# Side-chain substitutions in a minibinder for a NIPSNAP family protein

The target is a NIPSNAP family protein from Actinomycetes.

Target sequence: MSSYELRIYDAVPGRMADLCSRFREHTLELFTEHGIESLGYWVDAQDANRLVYLLRHSDAEASWASFKDDERWLAVKAASEQSGPLTTGITSMFLTPTAFSSMQ

Starting binder: SEIVEKLEKVIEKAKEEGEPKWARLATVLLKYFKGAEMTEEEKKIIERLAKSGLLDIALKVVIAAYNR

In silico complex, binder last:
């Protein structure tokens, strides 16, 4: 059964480009390999430092556990944050579709 | 070699600090650079890192943890 997850990354001022590069160059592919489907990635129209994205999971707990344990992710995250964190906050919200949603 | 000595220190420190993921990564890198025998799971880790172009990055970040 599919579940959806809305995620919000608040980038440290000056680090948004690095955050986006990490997603583009590494995270999206790793998500796919771990069964995490990317549905879309957006920047908040009122806050250029806020990345918003939507994921679909068949098994979110298993997918996140395997993703977080991946040696490639461990290396990439550490490398990207050697000069300090990329984000000041991360929000996660798990969602189920309503009957009127086109995504089921 | 200097890389091997650094990796051995990383493994010891990661185990002391309760960081099993870092200890595992450092151990696999150590075996790879020494040419030591590796399990199939360890070989797969190296293969994934190499295919993704992340082998040098992984070595750098693991060693940097103990060169500060």
């Amino acid at each position: 059964m599919s579940s959806y997850e809305l995620r919000i990354y608040d980038a440290v001022p000056g680090r948004m480009a690095d955050l986006c590069s990490r997603f583009r160059e590494h995270t999206l592919e790793l998500f796919t390999e771990h069964g995490i489907e990317s549905l879309g990635y957006w920047v908040d129209a009122q806050d250029a430092n806020r990345l918003v994205y939507l994921l679909r999971h068949s098994d979110a707990e298993a997918s996140w556990a395997s993703f977080k344990d991946d040696e490639r992710w461990l290396a990439v995250k550490a490398a990207s944050e050697q000069s300090g964190p990329l984000t000041t906050g991360i929000t996660s919200m798990f969602l189920t579709p309503t009957a009127f949603s086109s995504m089921q | 070699s200097e890389i091997v000595e650094k990796l051995e220190k990383v493994i010891e420190k990661a185990k002391e600090e309760g960081e099993p993921k870092w200890a595992r990564l450092a151990t696999v890198l150590l075996k790879y650079f020494k040419g030591a025998e590796m399990t199939e799971e360890e070989k797969k880790i190296i293969e994934r890192l190499a295919k993704s172009g992340l082998l040098d990055i992984a070595l750098k970040v693991v060693i940097a943890a103990y060169n500060r």

All structures and effects on binding described here are computed, coming from a model's assessment of the predicted interface and not from measurement.

## Binder helices 2 and 3

What happens in round 1, when the starting binder receives R24->Y in helix 2 and L49->P in helix 3? The predicted effect is strongly negative, and the starting design remains the template for further substitutions. Binder R24 forms salt bridges with target D69 and E71 and a hydrogen bond to the D69 backbone, while binder L49 rests against target R72. The variant cannot be placed reliably on the target. Tyrosine lacks the charge that suits the acidic residues, and proline tends to disrupt a helix, so either could be responsible.

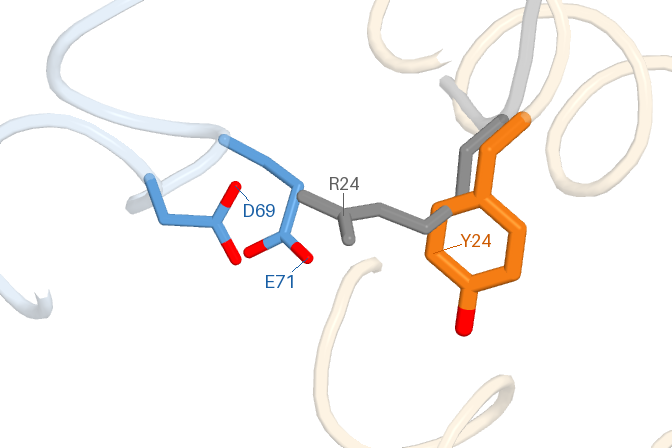
R24->Y near target D69 and E71, overlaid on the earlier design's pose, with the old side chain in gray, the new one in orange and target residues in blue. Throughout, dashed lines are the polar contacts of just the one model drawn; some don't hold up in repeat predictions, and the text doesn't count them.

How does the binder fare in round 2, with R24->K and, in helix 3, R48->E? It is predicted to bind much worse, and no dependable pose emerges. In the template, binder R48 makes a salt bridge with target E71 and lies against target R72 despite their shared positive charge. Glutamate might suit R72, but it would repel E71. Lysine at 24 keeps the charge while giving up arginine's broad hydrogen-bonding group, and its share of the loss is unknown.

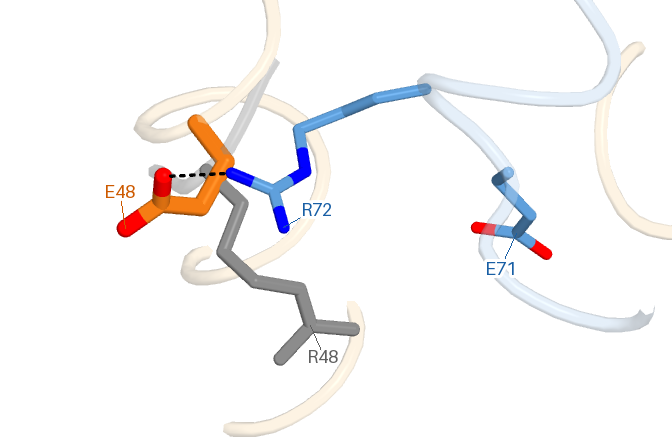
R48->E beside target E71 and R72.

Round 3 puts K21->D and L25->V into helix 2, so what does the calculation make of these shorter side chains? It strongly disfavors the pair, and leaves the binder's position uncertain. Binder K21 donates a hydrogen bond to the backbone of target K68 and touches D69, and binder L25 lies against target E71 and L74. Aspartate cannot ordinarily donate that bond and would bring negative charge toward D69. Valine has less reach than leucine and is less at home in a helix. Both are plausible costs.

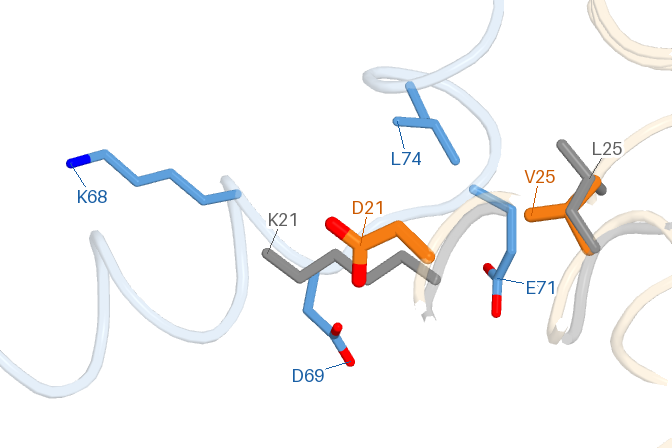
K21->D and L25->V, overlaid on the earlier design's pose, with target K68, D69, E71 and L74.

What does L49->G do by itself in round 4? It is expected to hurt greatly, so the starting design is still the template. Glycine removes the side chain that covers part of target R72, and the model no longer settles on a pose. Arginine has a hydrocarbon stem against which a leucine can sit. Losing that contact, along with the flexibility glycine brings to helix 3, probably explains the result.

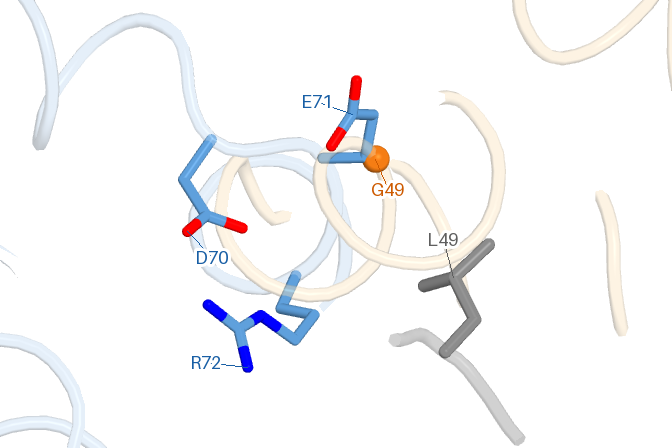
L49->G near target D70, E71 and R72, overlaid on the earlier design's pose.

## Around target E71 and its neighbors

Round 5 combines I45->A in helix 3 with I57->L in helix 4; which way does the prediction move? The predicted effect is positive, and both substitutions enter the template. Binder A45 still touches target E71, as the isoleucine did. At binder position 57, contact shifts from target A75 to V76 and A79, a nonpolar surface suited to leucine. Meanwhile binder R24 loses its salt bridge to E71 and its hydrogen bond to the D69 backbone, and L25 comes off E71, so those contacts appear dispensable. A better overall fit may be the reason, but neither substitution can be credited alone.

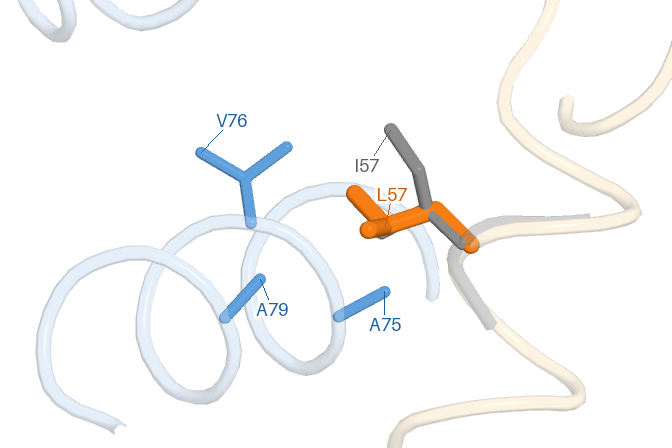
I57->L with target A75, V76 and A79.

What follows in round 6 from placing two neutral polar residues in helix 3, A45->S and R48->Q? The variant is predicted to bind worse and is set aside. Binder S45 gains a hydrogen bond to target E71, and Q48 stays against R72 without the charge repulsion. However, the salt bridge from position 48 to E71 is gone. Binder L25 regains contact with E71, while L49, which touches it in the template, loses it. The new hydrogen bond may be too little to replace the charge pair.

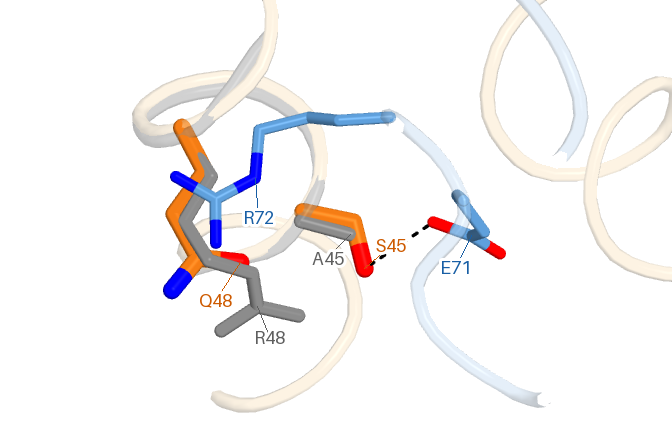
R48->Q and A45->S next to target E71 and R72.

How is the single substitution K21->A judged in round 7? It is disfavored by the calculation, and the lysine stays. Alanine only grazes target L74, with neither the hydrogen bond to the K68 backbone nor the contact with D69. Since nothing else is substituted, the loss belongs to binder position 21, where a long side chain ending in a positive hydrogen-bond donor seems useful.

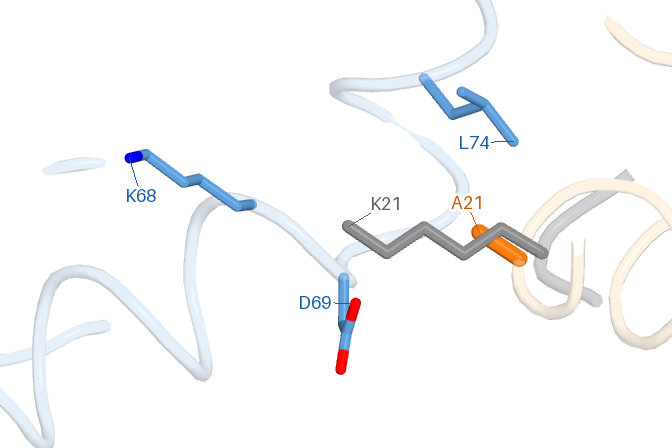
K21->A with target K68, D69 and L74.

What if the adjacent helix 3 residues become R48->I and L49->V, as in round 8? The predicted effect is negative and large, with no trustworthy placement of the binder. In the template, both binder residues contact target E71 and R72. Isoleucine cannot make the salt bridge to E71, and valine may fall short of the surface leucine covers. Both newcomers also branch close to the backbone, which could strain the helix.

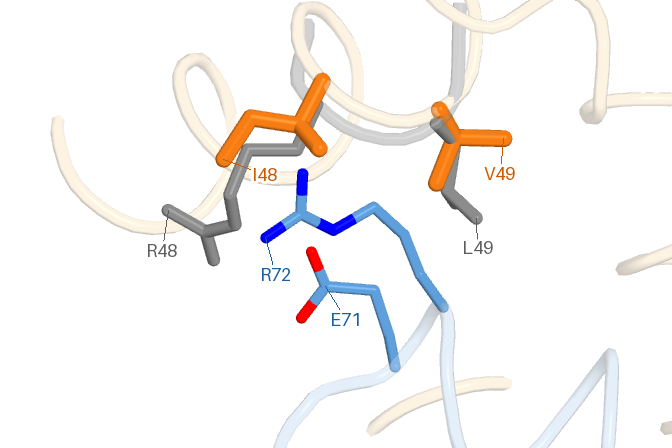
R48->I and L49->V, overlaid on the earlier design's pose, beside target E71 and R72.

## From target E71 along the helix to Q82

Round 9 introduces L57->Y in helix 4 and R68->E at the binder's C-terminus, and with what result? The pair is expected to hurt substantially and is dropped. Binder Y57 keeps contact with target A79 but loses V76, perhaps because a rigid ring fits there less well than leucine. Binder R68 only brushes target Q82, and E68 has no lasting contact. Position 57 is a tempting explanation, but the charge reversal could matter even with so little direct contact.

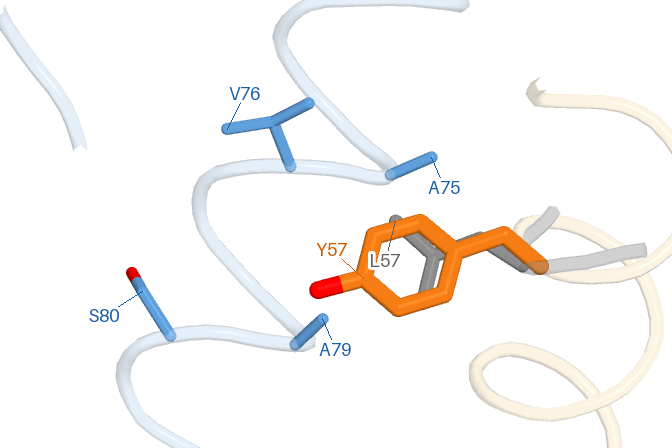
L57->Y near target A75, V76, A79 and S80.

How do W22->Q in helix 2 and A45->E in helix 3 perform in round 10? The calculation strongly disfavors them and finds no reliable binding arrangement. Binder W22 covers target L74 and A78, a hydrophobic patch that glutamine would match poorly. Binder A45 touches target E71, so glutamate there would bring two negative charges together. Each substitution offers a reasonable explanation, and this round cannot separate them.

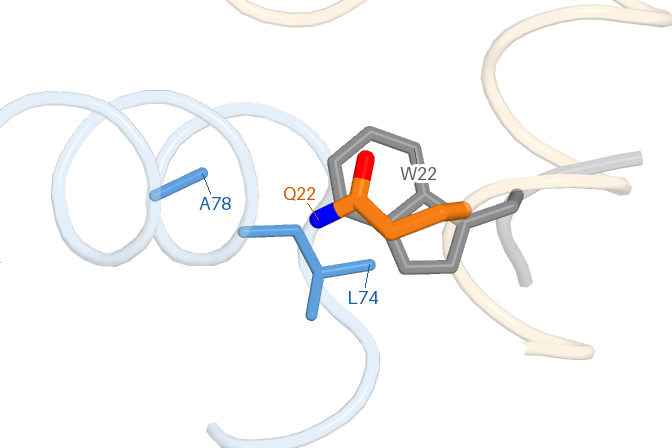
W22->Q with target L74 and A78.

What comes of L49->F together with R68->E in round 11? The binder is predicted to bind far worse, and the template is unchanged. Binder F49 still contacts target E71 and R72, while E68 loses the faint touch on Q82. Some contacts appear: binder R24 forms a salt bridge with E71, L25 meets E71, and S52 hydrogen-bonds to R72. Others vanish, as binder L25 leaves target L74, A45 leaves E71 and L57 leaves V76. The larger ring may shift the binder and trade away useful hydrophobic contact. R68->E is shared with round 9, though, and could contribute to both losses.

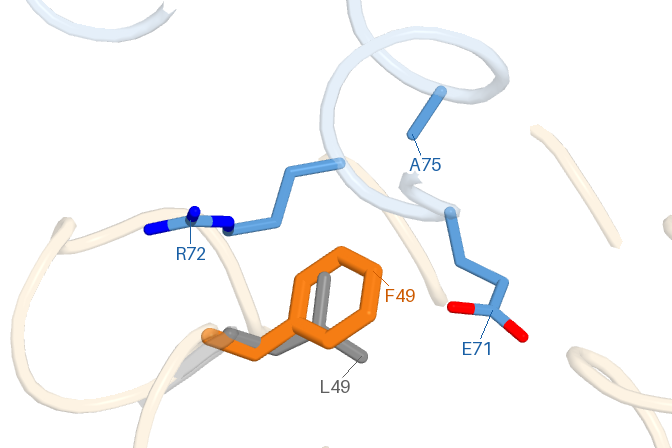
L49->F beside target E71, R72 and A75.

In round 12, what is the effect of L25->E in helix 2 plus A64->Y in helix 4? The predicted effect is sharply negative, and the pose becomes uncertain. Glutamate replaces the binder leucine that sits on target L74, putting a charge against a nonpolar residue and near the acidic E71. Binder A64 makes only glancing contact with target Q82, and there may be no room for tyrosine. As in round 3, position 25 is not changed alone, so its role remains an inference.

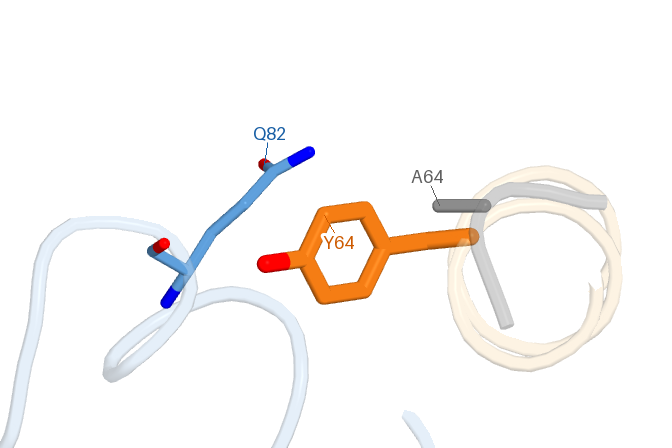
A64->Y near target Q82, overlaid on the earlier design's pose.

Does A65->I, toward the end of helix 4, make a difference in round 13? It is favored by the calculation and joins A45 and L57 in the template. Neither alanine nor isoleucine holds a steady contact with the target here. A hydrogen bond appears elsewhere, between binder S52 and target R72, but it also appeared in the disfavored variant of round 11. The contacts do not really explain the gain, which may come indirectly from packing within the binder.

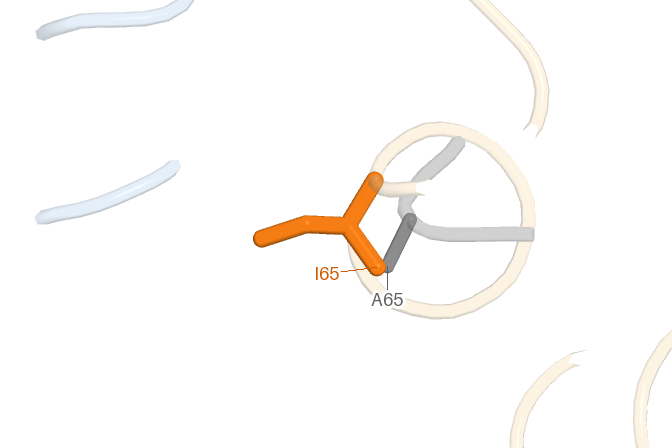
A65->I, with no target residue close enough to be drawn.

What about a small polar residue in helix 3, L49->S, in round 14? This is expected to hurt badly, and the model cannot position the variant with confidence. Serine offers little of the nonpolar surface that binder L49 lays against the stems of target E71 and R72. Together with the glycine of round 4, it suggests that this position needs a substantial hydrophobic side chain, even though its partners carry charges.

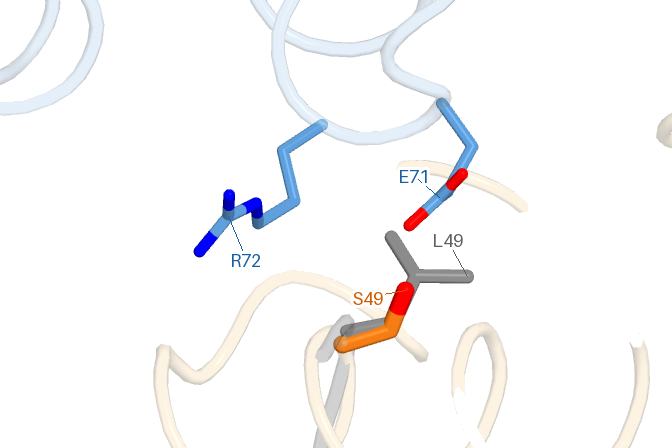
L49->S, overlaid on the earlier design's pose, with target E71 and R72.

## Binder helices 2 and 4

Round 15 exchanges two aromatic residues, W22->F in helix 2 and Y66->F in helix 4; how does the calculation respond? The variant is predicted to bind better, and both phenylalanines are carried into the template. Binder F22 covers target L74 and A78 just as tryptophan did, and neighboring K21 now reaches L74 too. The smaller ring may let helix 2 settle more closely. The hydrogen bond from binder S52 to target R72 disappears, so it is evidently not required. Position 66 has no steady target contact before or after, although an indirect contribution is possible.

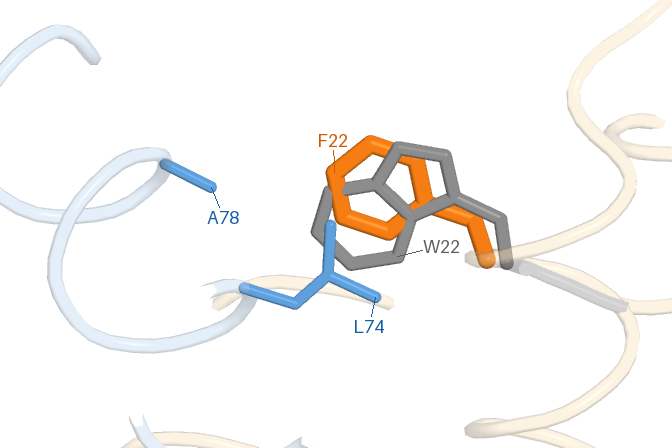
W22->F against target L74 and A78.

What happens in round 16 when K21->A is paired with the reversal F22->W? The combination is heavily disfavored by the calculation and is not kept. In this template, binder K21 hydrogen-bonds to the target K68 backbone, forms a salt bridge with D69 and touches L74. Alanine retains only the L74 contact. Binder W22 meets the same L74 and A78 as phenylalanine, while V61 loses contact with target Q82. The missing polar interactions probably account for part of the drop, and the bulkier ring may add to it.

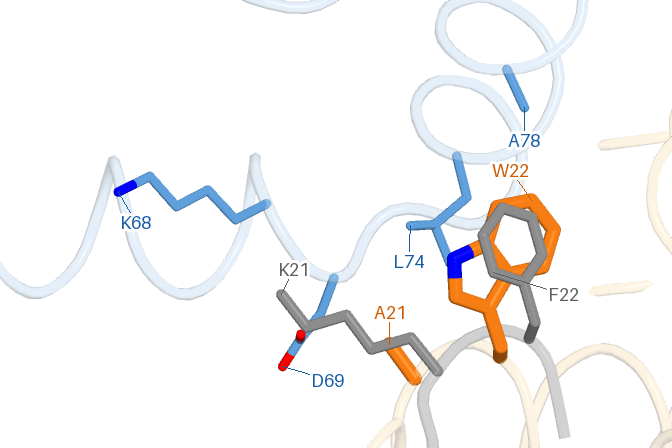
K21->A and F22->W with target K68, D69, L74 and A78.

How does K21->A fare alongside E12->K in helix 1, in round 17? The predicted effect is negative, and the template stands. Binder position 12 makes no steady target contact with either charge. A21 again touches target L74 without the bonds to K68 and D69, and binder F22 and L25 both lose contact with L74. A lysine added away from the interface does not appear to make up for one removed from it.

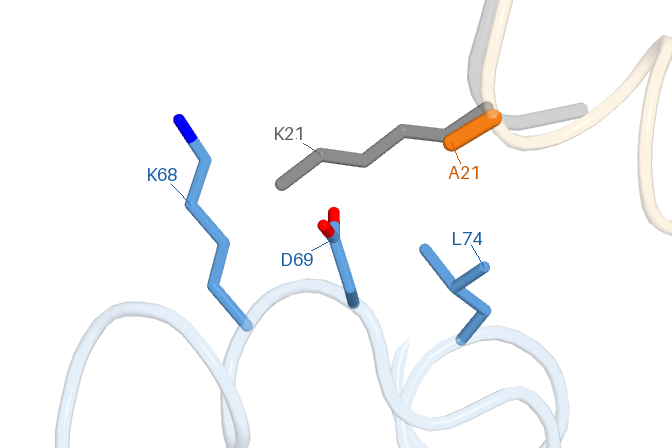
K21->A near target K68, D69 and L74.

And what does K21->A do alone on this template, in round 18? It is expected to hurt, as in round 7, so K21 remains. The backbone hydrogen bond to target K68 and the salt bridge to D69 are lost, and binder L25 slips off L74. This substitution is therefore enough to give a loss like that of round 17. The larger drop in round 16 points to an extra cost from tryptophan at 22, at least beside A21, which supports a preference for phenylalanine.

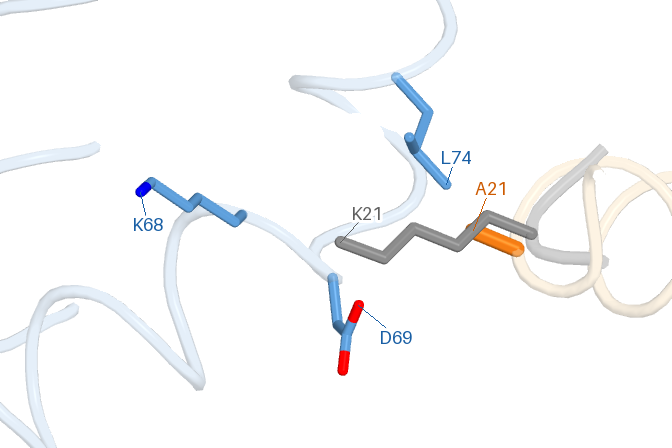
K21->A and the target residues K68, D69 and L74.

What is the outcome of L54->I and I65->E, both in helix 4, in round 19? The variant is predicted to bind much worse, and neither substitution is adopted. Binder L54 spans target R72 and V76, whereas I54 keeps only R72, and binder L57 also loses V76. Isoleucine has the same atoms as leucine, but its different branching may spoil the fit. E65 gives up the light touch that I65 makes on target A78 in this template, and replaces the residue favored in round 13. Either change could drive the loss.

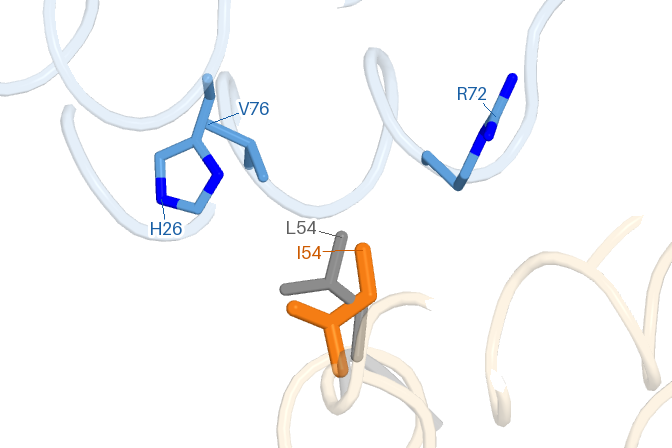
L54->I with target H26, R72 and V76.

## The interface as a whole

The best design overall is the template from round 15, which carries W22->F, I45->A, I57->L, A65->I and Y66->F. It is predicted to bind far better than the starting design, and its interface is modelled with confidence.

Final binder: SEIVEKLEKVIEKAKEEGEPKFARLATVLLKYFKGAEMTEEEKKAIERLAKSGLLDLALKVVIAIFNR

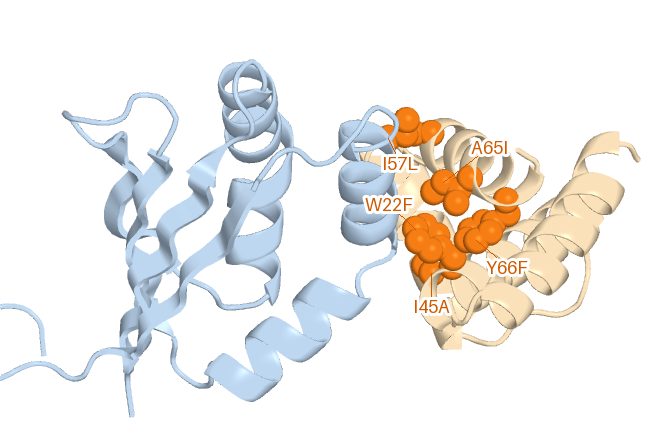
The whole final complex, with the target in pale blue, the binder in pale orange and side chains that differ from the start as orange spheres.

The predictions favor a binder that covers the nonpolar residues of the target's helical stretch from K68 to A79 and meets its acidic residues with positive charge. Binder K21 serves the target K68 backbone and D69, R24 pairs with D69, and R48 pairs with E71. Single substitutions support K21, while the evidence for the arginines comes from paired changes.

For hydrophobic contact, the calculations favor leucine at binder position 49 against the stems of target E71 and R72, also with support from single substitutions. The best design places F22 on target L74 and A78, L25 on L74, a small A45 by E71, L54 on R72 and V76, and L57 on V76 and A79. Binder V61, never varied, lies across A75, A78, A79 and Q82. Isoleucine is favored over alanine at 65 despite scant contact.

The predictions argue against shortening K21 or putting glycine or serine at 49. With less certainty, because the changes came in pairs, they also discourage acidic residues facing target D69 or E71, polar residues on L74, proline in helix 3, and replacing the interface leucines with aromatic rings, valine or isoleucine.